Engineer: Which surface of the target, a C39 family peptidase from Caldilineaceae, does the nanobody cover?

The target sequence is MQRAVTLRRAHPPAKRSKTMSRLSRVRYEAQLEDGYCLPACARMVLAALDVPLSQQAIALRLQTSDAGTPFSRLRRLADANLNVDVQAGGTIEQISTAIAADIPVIAAVDATWLPHAQIESPHAVVVVNLSASQISILDPAAGNEVIDVPLDAWLAAWIEMDCIYAVITR

The starting nanobody is QVQLVESGGGLVQSGDSLRLSCTASGRDFSIYTMGWYRQAPGKRRELVADIDTEDNTFYADSVKGRFTISRDNTKDTVYLQMNSLKPEDTAVYYCNALNEDTVDDYWGKGTQVTVSS

The two are predicted to dock like this:
């Protein structure tokens, strides 16, 4: 294609200057239905890598059911171009390292411990930022963009799920 | 702890078949989702196939229709039947045992499969 940049504009165009941060490209998406929290989280992090899988395509690949999706099934998204790392026993330092490397984190949480949540089941969220006192998440069940969670509530929610998390990278 | 030992790799020609086996020892084999992964030189390790505790199977697109995963819980063994092999299937094949609830997993040391044209 084209990109025949056949003429040069005098304007200093923002396009073509730098690759945008992956974290800045993560966009909130509500889960399509109950049981889709993990496909929705995967959709949000994959879209920021320019991998255009819909929640439905992801759910098919993960074999999502009415009961949801086992978290470790995210490994089925790996291929020659995508690495998927799923771990238990995660630490805040590992989340901090991923965020500093411009990598969003999918985490399993017990939503009972999250102040904003209306559900009491195992759940999945996307972590997009971390400070000394708060962690910023996208919760596909909440209908909001970014939610700041006090770090102590985060840890309670995350520990109940054995601190399970995943990162997807090229 | 679970220990996994793969076998059945080797050098074959394009179009041939191979059957890989992976035998588990240690903890109860029946609670694990068993998987086969592969890694070619210079490439990322990729999931080839897995089979859960209820015998539901998953296959990567690149092997669907050619490879079949199965398990025998009485022998603590998972198999990968590989038909219509292509040079692109050349890799070290690794067995994985995964507890889907705890995300604990274990890996074998791998077995080499080489498919010449």
């Amino acid at each position: 294609m084209q990109r025949a940049v056949t003429l040069r504009r005098a304007h200093p165009p923002a396009k073509r200057s730098k690759t945008m941060s992956r974290l800045s490209r993560v966009r909130y998406e509500a889960q399509l239905e109950d049981g889709y929290c993990l496909p929705a989280c995967a959709r949000m992090v994959l879209a920021a890598l320019d991998v255009p899988l819909s929640q439905q395509a992801i759910a098919l690949r993960l074999q999502t059911s009415d009961a949801g999706t086992p978290f470790s099934r995210l490994r089925r998204l790996a291929d020659a171009n995508l690495n998927v790392d799923v771990q238990a026993g995660g630490t805040i330092e590992q989340i901090s390292t991923a965020i500093a490397a411009d990598i969003p984190v999918i985490a399993a949480v017990d939503a009972t411990w999250l102040p904003h949540a209306q559900i009491e089941s195992p759940h999945a969220v996307v972590v997009v930022n971390l400070s000394a006192s708060q962690i910023s998440i996208l919760d596909p069940a909440a209908g909001n963009e970014v939610i700041d969670v006090p770090l102590d509530a985060w840890l309670a929610a995350w520990i109940e799920m054995d601190c399970i998390y995943a990162v997807i990278t090229r | 702890q679970v220990q996994l030992v793969e076998s059945g790799g080797g050098l074959v020609q394009s179009g041939d078949s191979l059957r890989l086996s992976c035998t588990a020892s240690g903890r109860d084999f029946s609670i694990y989702t068993m998987g086969w992964y592969r890694q070619a030189p210079g490439k990322r390790r990729e999931l080839v196939a897995d089979i859960d505790t209820e015998d539901n199977t998953f296959y990567a697109d690149s092997v669907k229709g050619r490879f079949t995963i199965s398990r025998d819980n009485t022998k603590d063994t998972v198999y990968l039947q590989m038909n219509s092999l292509k040079p692109e299937d050349t890799a070290v094949y690794y067995c994985n045992a995964l507890n889907e609830d705890t995300v604990d997993d274990y890996w074998g040391k791998g077995t080499q499969v080489t498919v010449s044209s």

Analyst: An arginine-rich helical patch and the loops and strands beside it. The binder's Asp50 forms a salt bridge with the target's Arg76, Asp52 and Glu100 with its Arg73, and Asp105 with its Arg75. All structures and outcomes here are computed, not measured. Numbering is sequential along each chain rather than by an antibody scheme, and every mutation is in the binder.

Engineer: The first step makes Leu98His and Val103Gln in CDR3. Is binding diminished?

Analyst: Yes, it is predicted to be. His98 keeps leucine's packing on the target's Ser72 and Arg75 and hydrogen-bonds to both. Gln103 holds the target's Ile164 and reaches Ala88, but loses Val86 and Gln87. A polar side chain may suit that largely hydrophobic spot poorly. The start remains the running best.

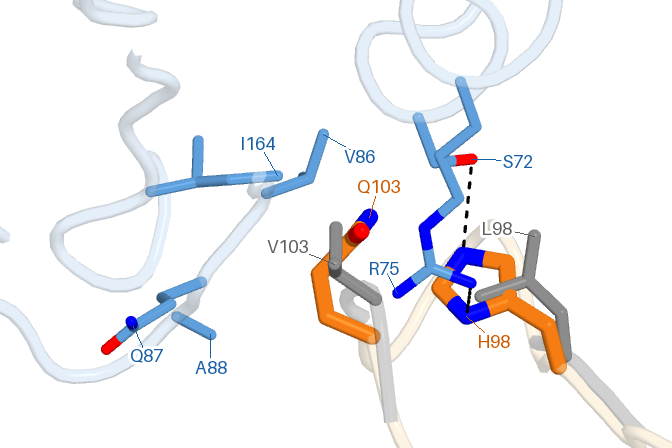
Val103Gln and Leu98His, old side chains gray and new ones orange, with the target's Ser72, Arg75, Val86 and Ile164 in blue. Here and below, any dashes link polar atoms that lie close in one sampled model; the discussion ignores those that don't recur across predictions.

Engineer: Do Thr57Arg in CDR2 and Asn96Leu, Leu98Ile and Val103Ile in CDR3 compromise binding?

Analyst: Yes, in the prediction. Position 57 loses its backbone hydrogen bond to the target's Gln63, and Leu96 cannot replace asparagine's bond to the target's Arg75. Ile98 only grazes the surface. Ile103 adds packing on the target's Ser72, apparently too little to compensate.

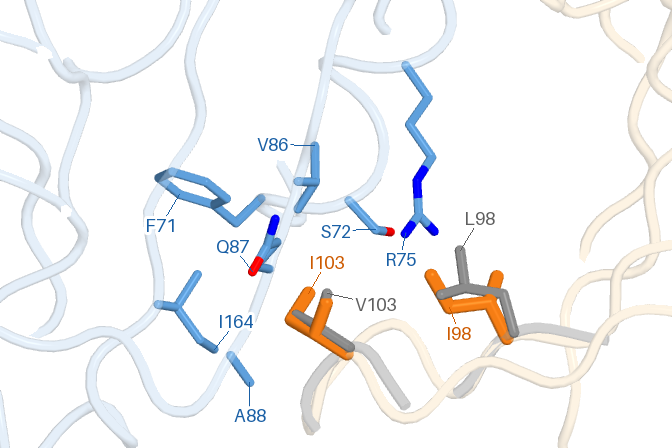
Val103Ile and Leu98Ile with the target's Ser72, Arg75, Val86 and Ile164.

Engineer: How does Phe58Trp in CDR2, with Leu98Trp, stack up against the running best?

Analyst: Far behind it, as modelled. Phe58 packs against the target's Arg61 and Arg76, and Leu98 against its Ser72 and Arg75, but the variant has no reliable placement. Two tryptophans together may be too bulky.

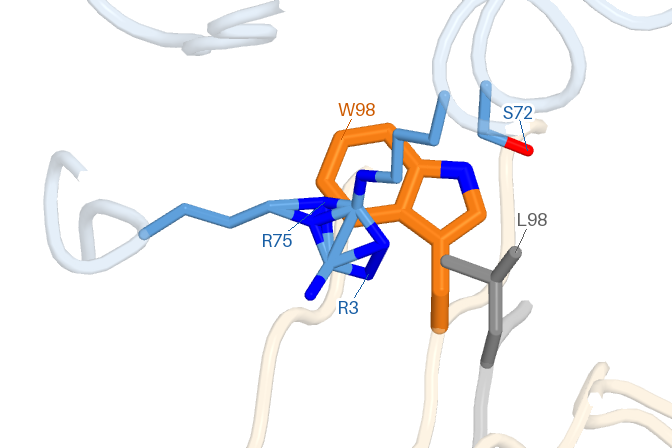
Leu98Trp with the target's Arg3, Ser72 and Arg75.

Engineer: Is the variant with Phe58Tyr and, in CDR3, Asp101Ser going to bind worse?

Analyst: Yes, it is expected to. Tyr58 keeps the ring's packing and adds hydrogen bonds to the target's Arg61 and Arg76 backbone. Position 101 goes from brushing the target's Ile164 to no lasting contact. These contacts don't explain the decline.

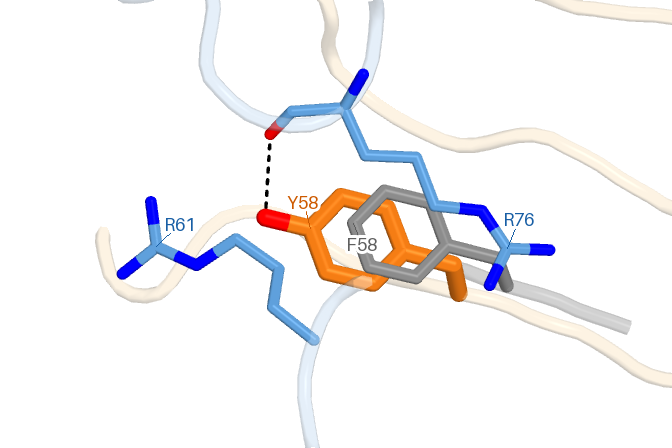
Phe58Tyr with the target's Arg61 and Arg76.

Engineer: Is binding preserved, improved or reduced following Asp52Pro in CDR2 and Asp105Glu in CDR3?

Analyst: Improved, by prediction, and this becomes the running best. Pro52 gives up the salt bridge to the target's Arg73, while the longer Glu105 keeps the one to its Arg75. The binder's Asn56 now packs on the target's Gln63 and makes a backbone hydrogen bond with Arg76. Proline may stiffen the loop usefully, though neither mutation is isolated.

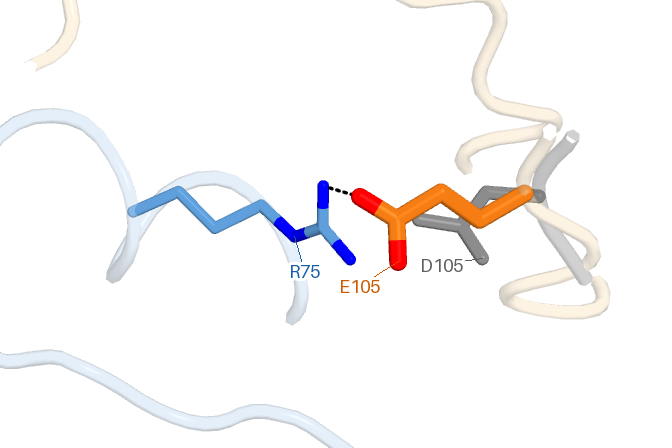
Asp105Glu with the target's Arg75.

Engineer: Estimate whether Pro52Ala with Glu100Ala in CDR3 improves, impairs or maintains binding.

Analyst: It likely impairs predicted binding. Ala100 loses the packing on the target's Pro70 and the salt bridge to its Arg73, and Ala52 loses proline's light touch. The binder's Asn56 gains hydrogen bonds, but leaving that arginine without an acidic partner probably costs more.

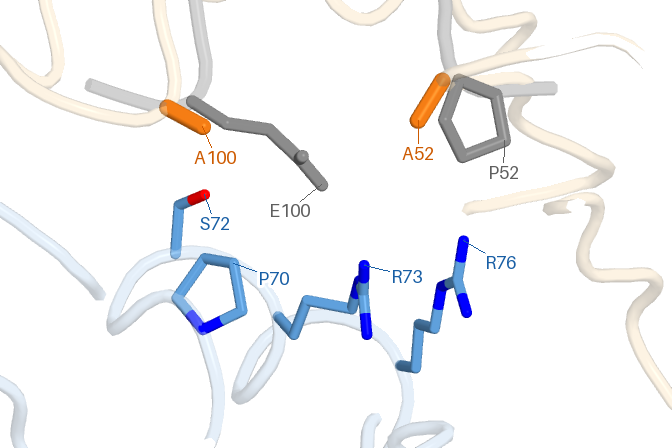
Glu100Ala and Pro52Ala with the target's Pro70, Ser72, Arg73 and Arg76.

Engineer: Is binding diminished with Thr57Trp and Phe58Trp?

Analyst: No, it is computed to be about the same, so the running best stands. Trp57 keeps the bond to the target's Gln63, which uses the binder's backbone. Trp58 still lies against the target's Arg61 and Arg76 and bonds to the Arg61 backbone, while the binder's Asn56 loses its contacts. Tryptophan can evidently fit at 58 in this background.

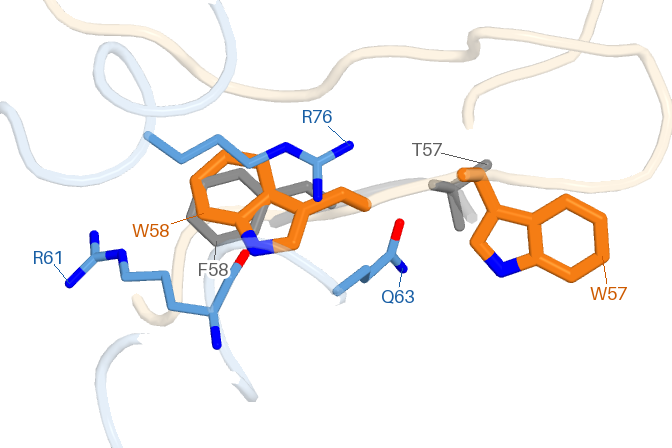
Phe58Trp and Thr57Trp with the target's Arg61, Gln63 and Arg76.

Engineer: Do Thr57Glu, Asn96Gly, Leu98Tyr and Glu105Leu compromise binding?

Analyst: Yes, according to the model. Leu105 packs on the target's Arg75 but cannot form a salt bridge. Glu57 loses the bond to the target's Gln63, and Gly96 loses a faint contact. Tyr98 adds packing on the target's Ser72, and the binder's Asp55 pairs with Arg73, but the lost charge pair at 105 may outweigh these gains.

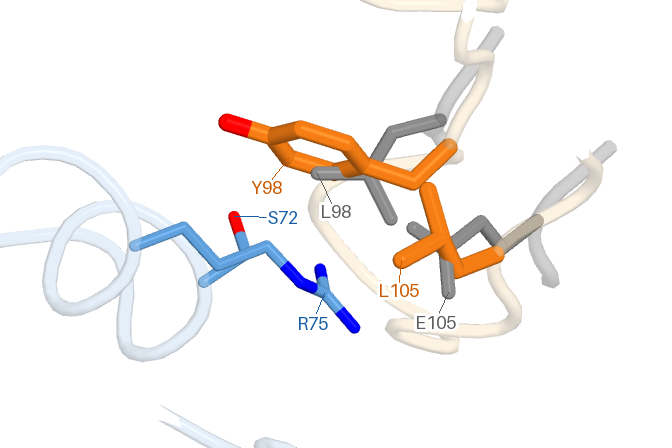
Leu98Tyr and Glu105Leu with the target's Ser72 and Arg75.

Engineer: How does Thr33Asp in CDR1, with Leu98Val, Asp101Pro and Glu105Thr, compare with the running best?

Analyst: It is predicted to fall behind. Thr105 offers the target's Arg75 a neutral hydrogen bond and packing in place of a salt bridge, again suggesting that charge matters there. Val98 and Pro101 only skim the target, and position 33 still makes no stable contact. The binder's Asp61 also loses its salt bridge to the target's Arg61.

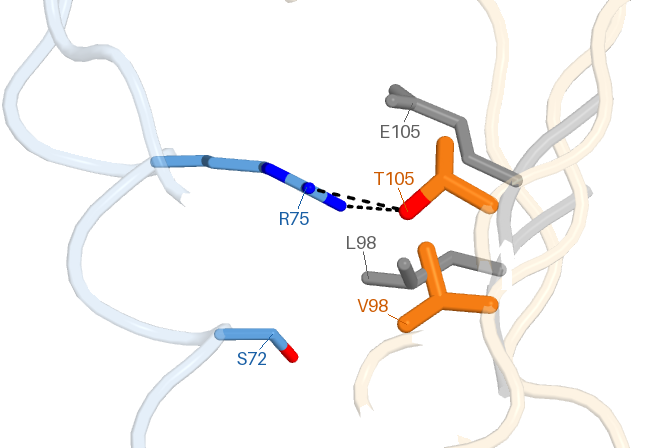
Glu105Thr and Leu98Val with the target's Ser72 and Arg75.

Engineer: Is the variant with Asn56Asp and Thr57Ala, both in CDR2, going to bind worse?

Analyst: No, it is expected to bind better and becomes the running best. Asp56 gives up asparagine's contacts but takes over from position 57 the backbone hydrogen bond to the target's Gln63. The target's Arg73 gains a salt bridge from the binder's Asp55 and packing from its Glu100. A more acidic loop may suit this basic surface.

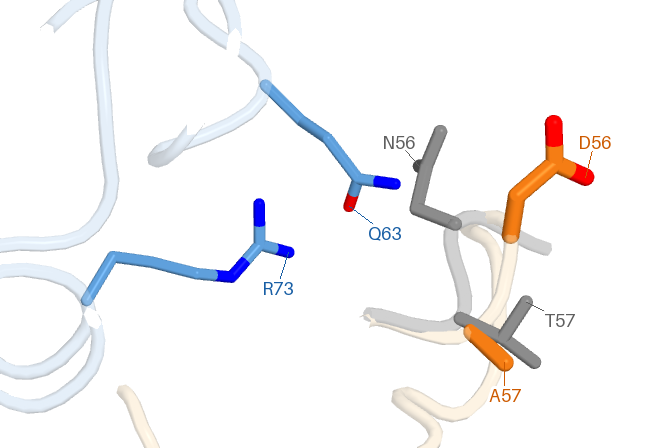
Asn56Asp and Thr57Ala with the target's Gln63 and Arg73.

Engineer: Is binding preserved, improved or reduced following Leu98Ile and Asp101His?

Analyst: Preserved, as computed, so the running best is unchanged. Ile98 packs on the target's Ser72 as well as Arg75, and His101 only brushes its Ile164, as aspartate does. The binder's Tyr37 and Asn96 gain hydrogen bonds to Arg75 with no clear net benefit.

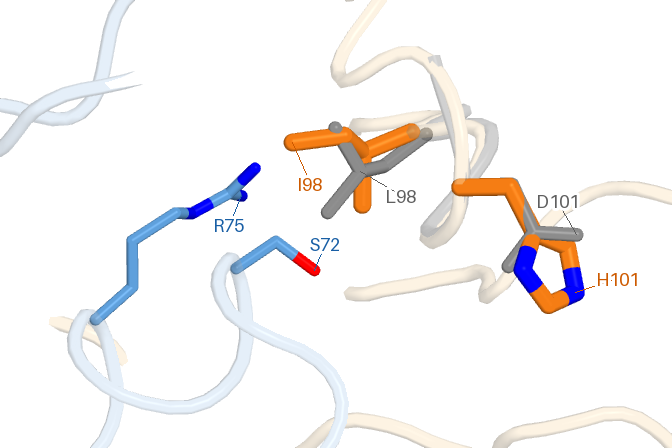
Leu98Ile and Asp101His with the target's Ser72 and Arg75.

Engineer: What is your estimate for Asp50Asn and Pro52Leu in CDR2, with Asp101Leu and Thr102Lys in CDR3?

Analyst: They likely impair binding severely, and no dependable complex is predicted. Asn50 removes the charge that pairs with the target's Arg76, while the other three positions have only marginal contacts to lose. Dropping two acids and adding a lysine plausibly works against an arginine-rich surface.

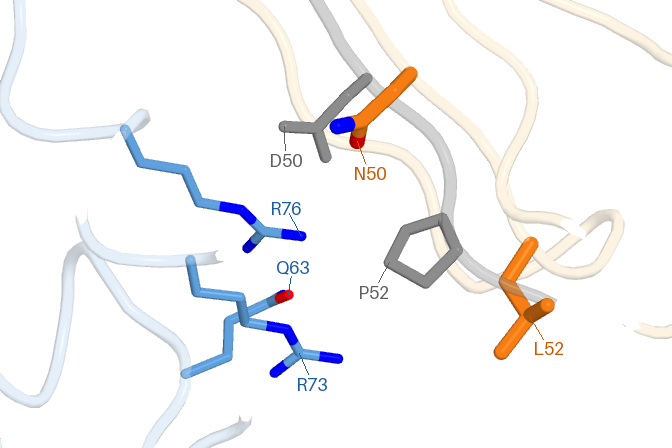
Asp50Asn and Pro52Leu with the target's Gln63, Arg73 and Arg76.

Engineer: Is binding diminished with Asp50Lys and Asp55Gly in CDR2?

Analyst: Yes, greatly in the prediction, which yields no trustworthy pose. The mutations remove the acids that pair with the target's Arg76 and Arg73. Lys50 would also put a positive charge near Arg76, so repulsion may add to the damage.

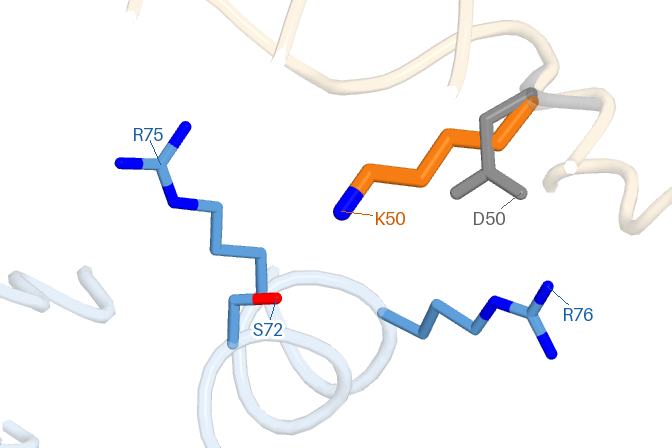
Asp50Lys, laid onto the earlier design's pose, with the target's Ser72, Arg75 and Arg76.

Engineer: Do Asp56Tyr and Asn96Ser compromise binding?

Analyst: Yes, the modelled loss is large. Tyr56 loses the backbone bond to the target's Gln63, and Ser96 loses a faint contact with its Arg75. The binder's Glu100 also stops packing on the target's Arg73. A large ring may disturb CDR2, though these modest contact changes don't fully explain the drop.

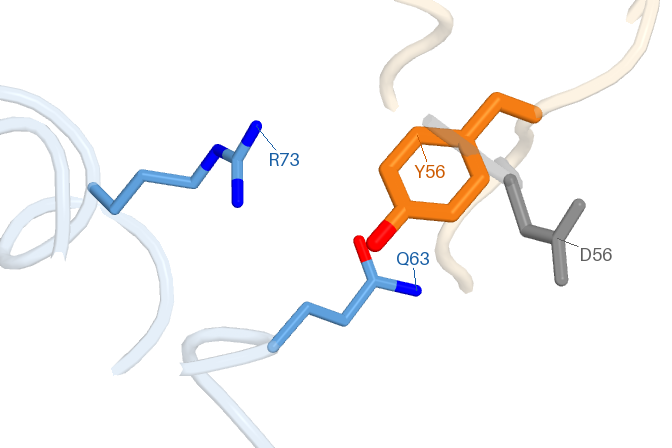
Asp56Tyr with the target's Gln63 and Arg73.

Engineer: How does Asp56Val with Glu100Ser stack up?

Analyst: Far behind the running best, by prediction, with no convincing docking. The mutations replace the residue bonded to the target's Gln63 and the glutamate that holds its Pro70 and Arg73. Serine is short and uncharged, so I infer that both CDR2 and CDR3 may lose their footing.

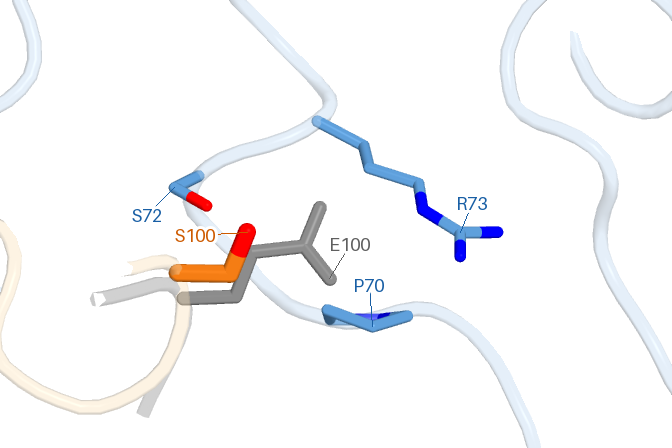
Glu100Ser with the target's Pro70, Ser72 and Arg73.

Engineer: Is the variant with Asp56Asn and, in CDR3, Leu98Ile, Asn99Leu and Asp101His going to bind worse?

Analyst: No, it is predicted to bind better and becomes the running best. Asn56 hydrogen-bonds to the target's Gln63 and His101 packs on its Pro70, while Ile98 makes only light contact and position 99 stays clear. The binder's Tyr37 engages the target's Arg75, and its Glu100 bonds backbone to backbone with Ser72, though its Asp55 loses Arg73. Leu98Ile with Asp101His is level without the other two, so Asp56Asn, Asn99Leu or the combination presumably makes the difference.

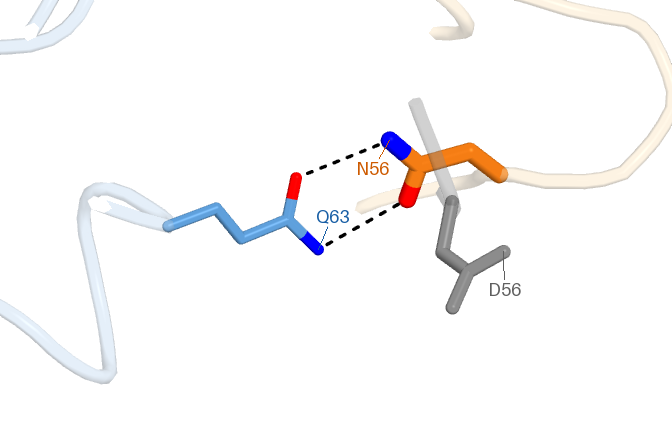
Asp56Asn with the target's Gln63.

Engineer: Which design is best overall?

Analyst: That one, with a confidently modelled interface and predicted binding far better than the start's. It carries Asp52Pro, Thr57Ala, Leu98Ile, Asn99Leu, Asp101His and Asp105Glu, with position 56 back to asparagine.

Its sequence is QVQLVESGGGLVQSGDSLRLSCTASGRDFSIYTMGWYRQAPGKRRELVADIPTEDNAFYADSVKGRFTISRDNTKDTVYLQMNSLKPEDTAVYYCNAILEHTVDEYWGKGTQVTVSS

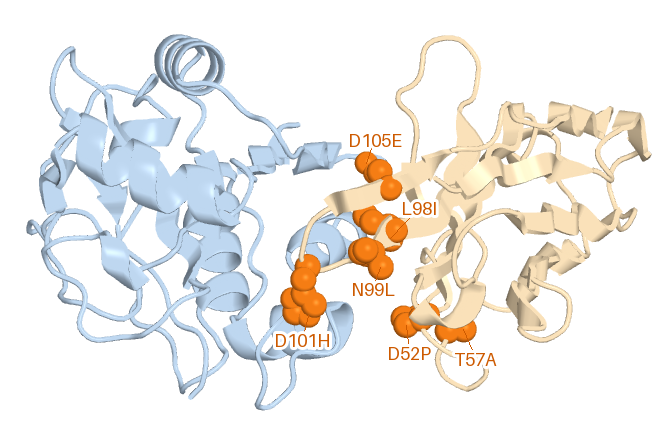
The whole final complex, target pale blue and binder pale orange, with side chains that differ from the start as orange spheres.

Engineer: What does this target want from a binder?

Analyst: The predictions favor acids facing its arginines: the binder's Asp50 at the target's Arg76, Glu100 at Arg73, Glu105 at Arg75 and Asp61 at Arg61. They favor an aromatic ring at binder position 58 against the target's Arg61 and Arg76, and a small polar residue at 56 near its Gln63. Valine at 103 suits the target's Val86 and Ile164. From the framework, Tyr37, Arg44 and Leu47 meet the target's Arg75, Asn83 and Arg76, respectively.

Mutations come in groups, so lessons about single positions are inferences. Not every acid is needed, since those at binder positions 52 and 101 are replaced in improved designs. The predictions argue against removing the negative charge at 50, 100 or 105, and against hydrophobic side chains at 56.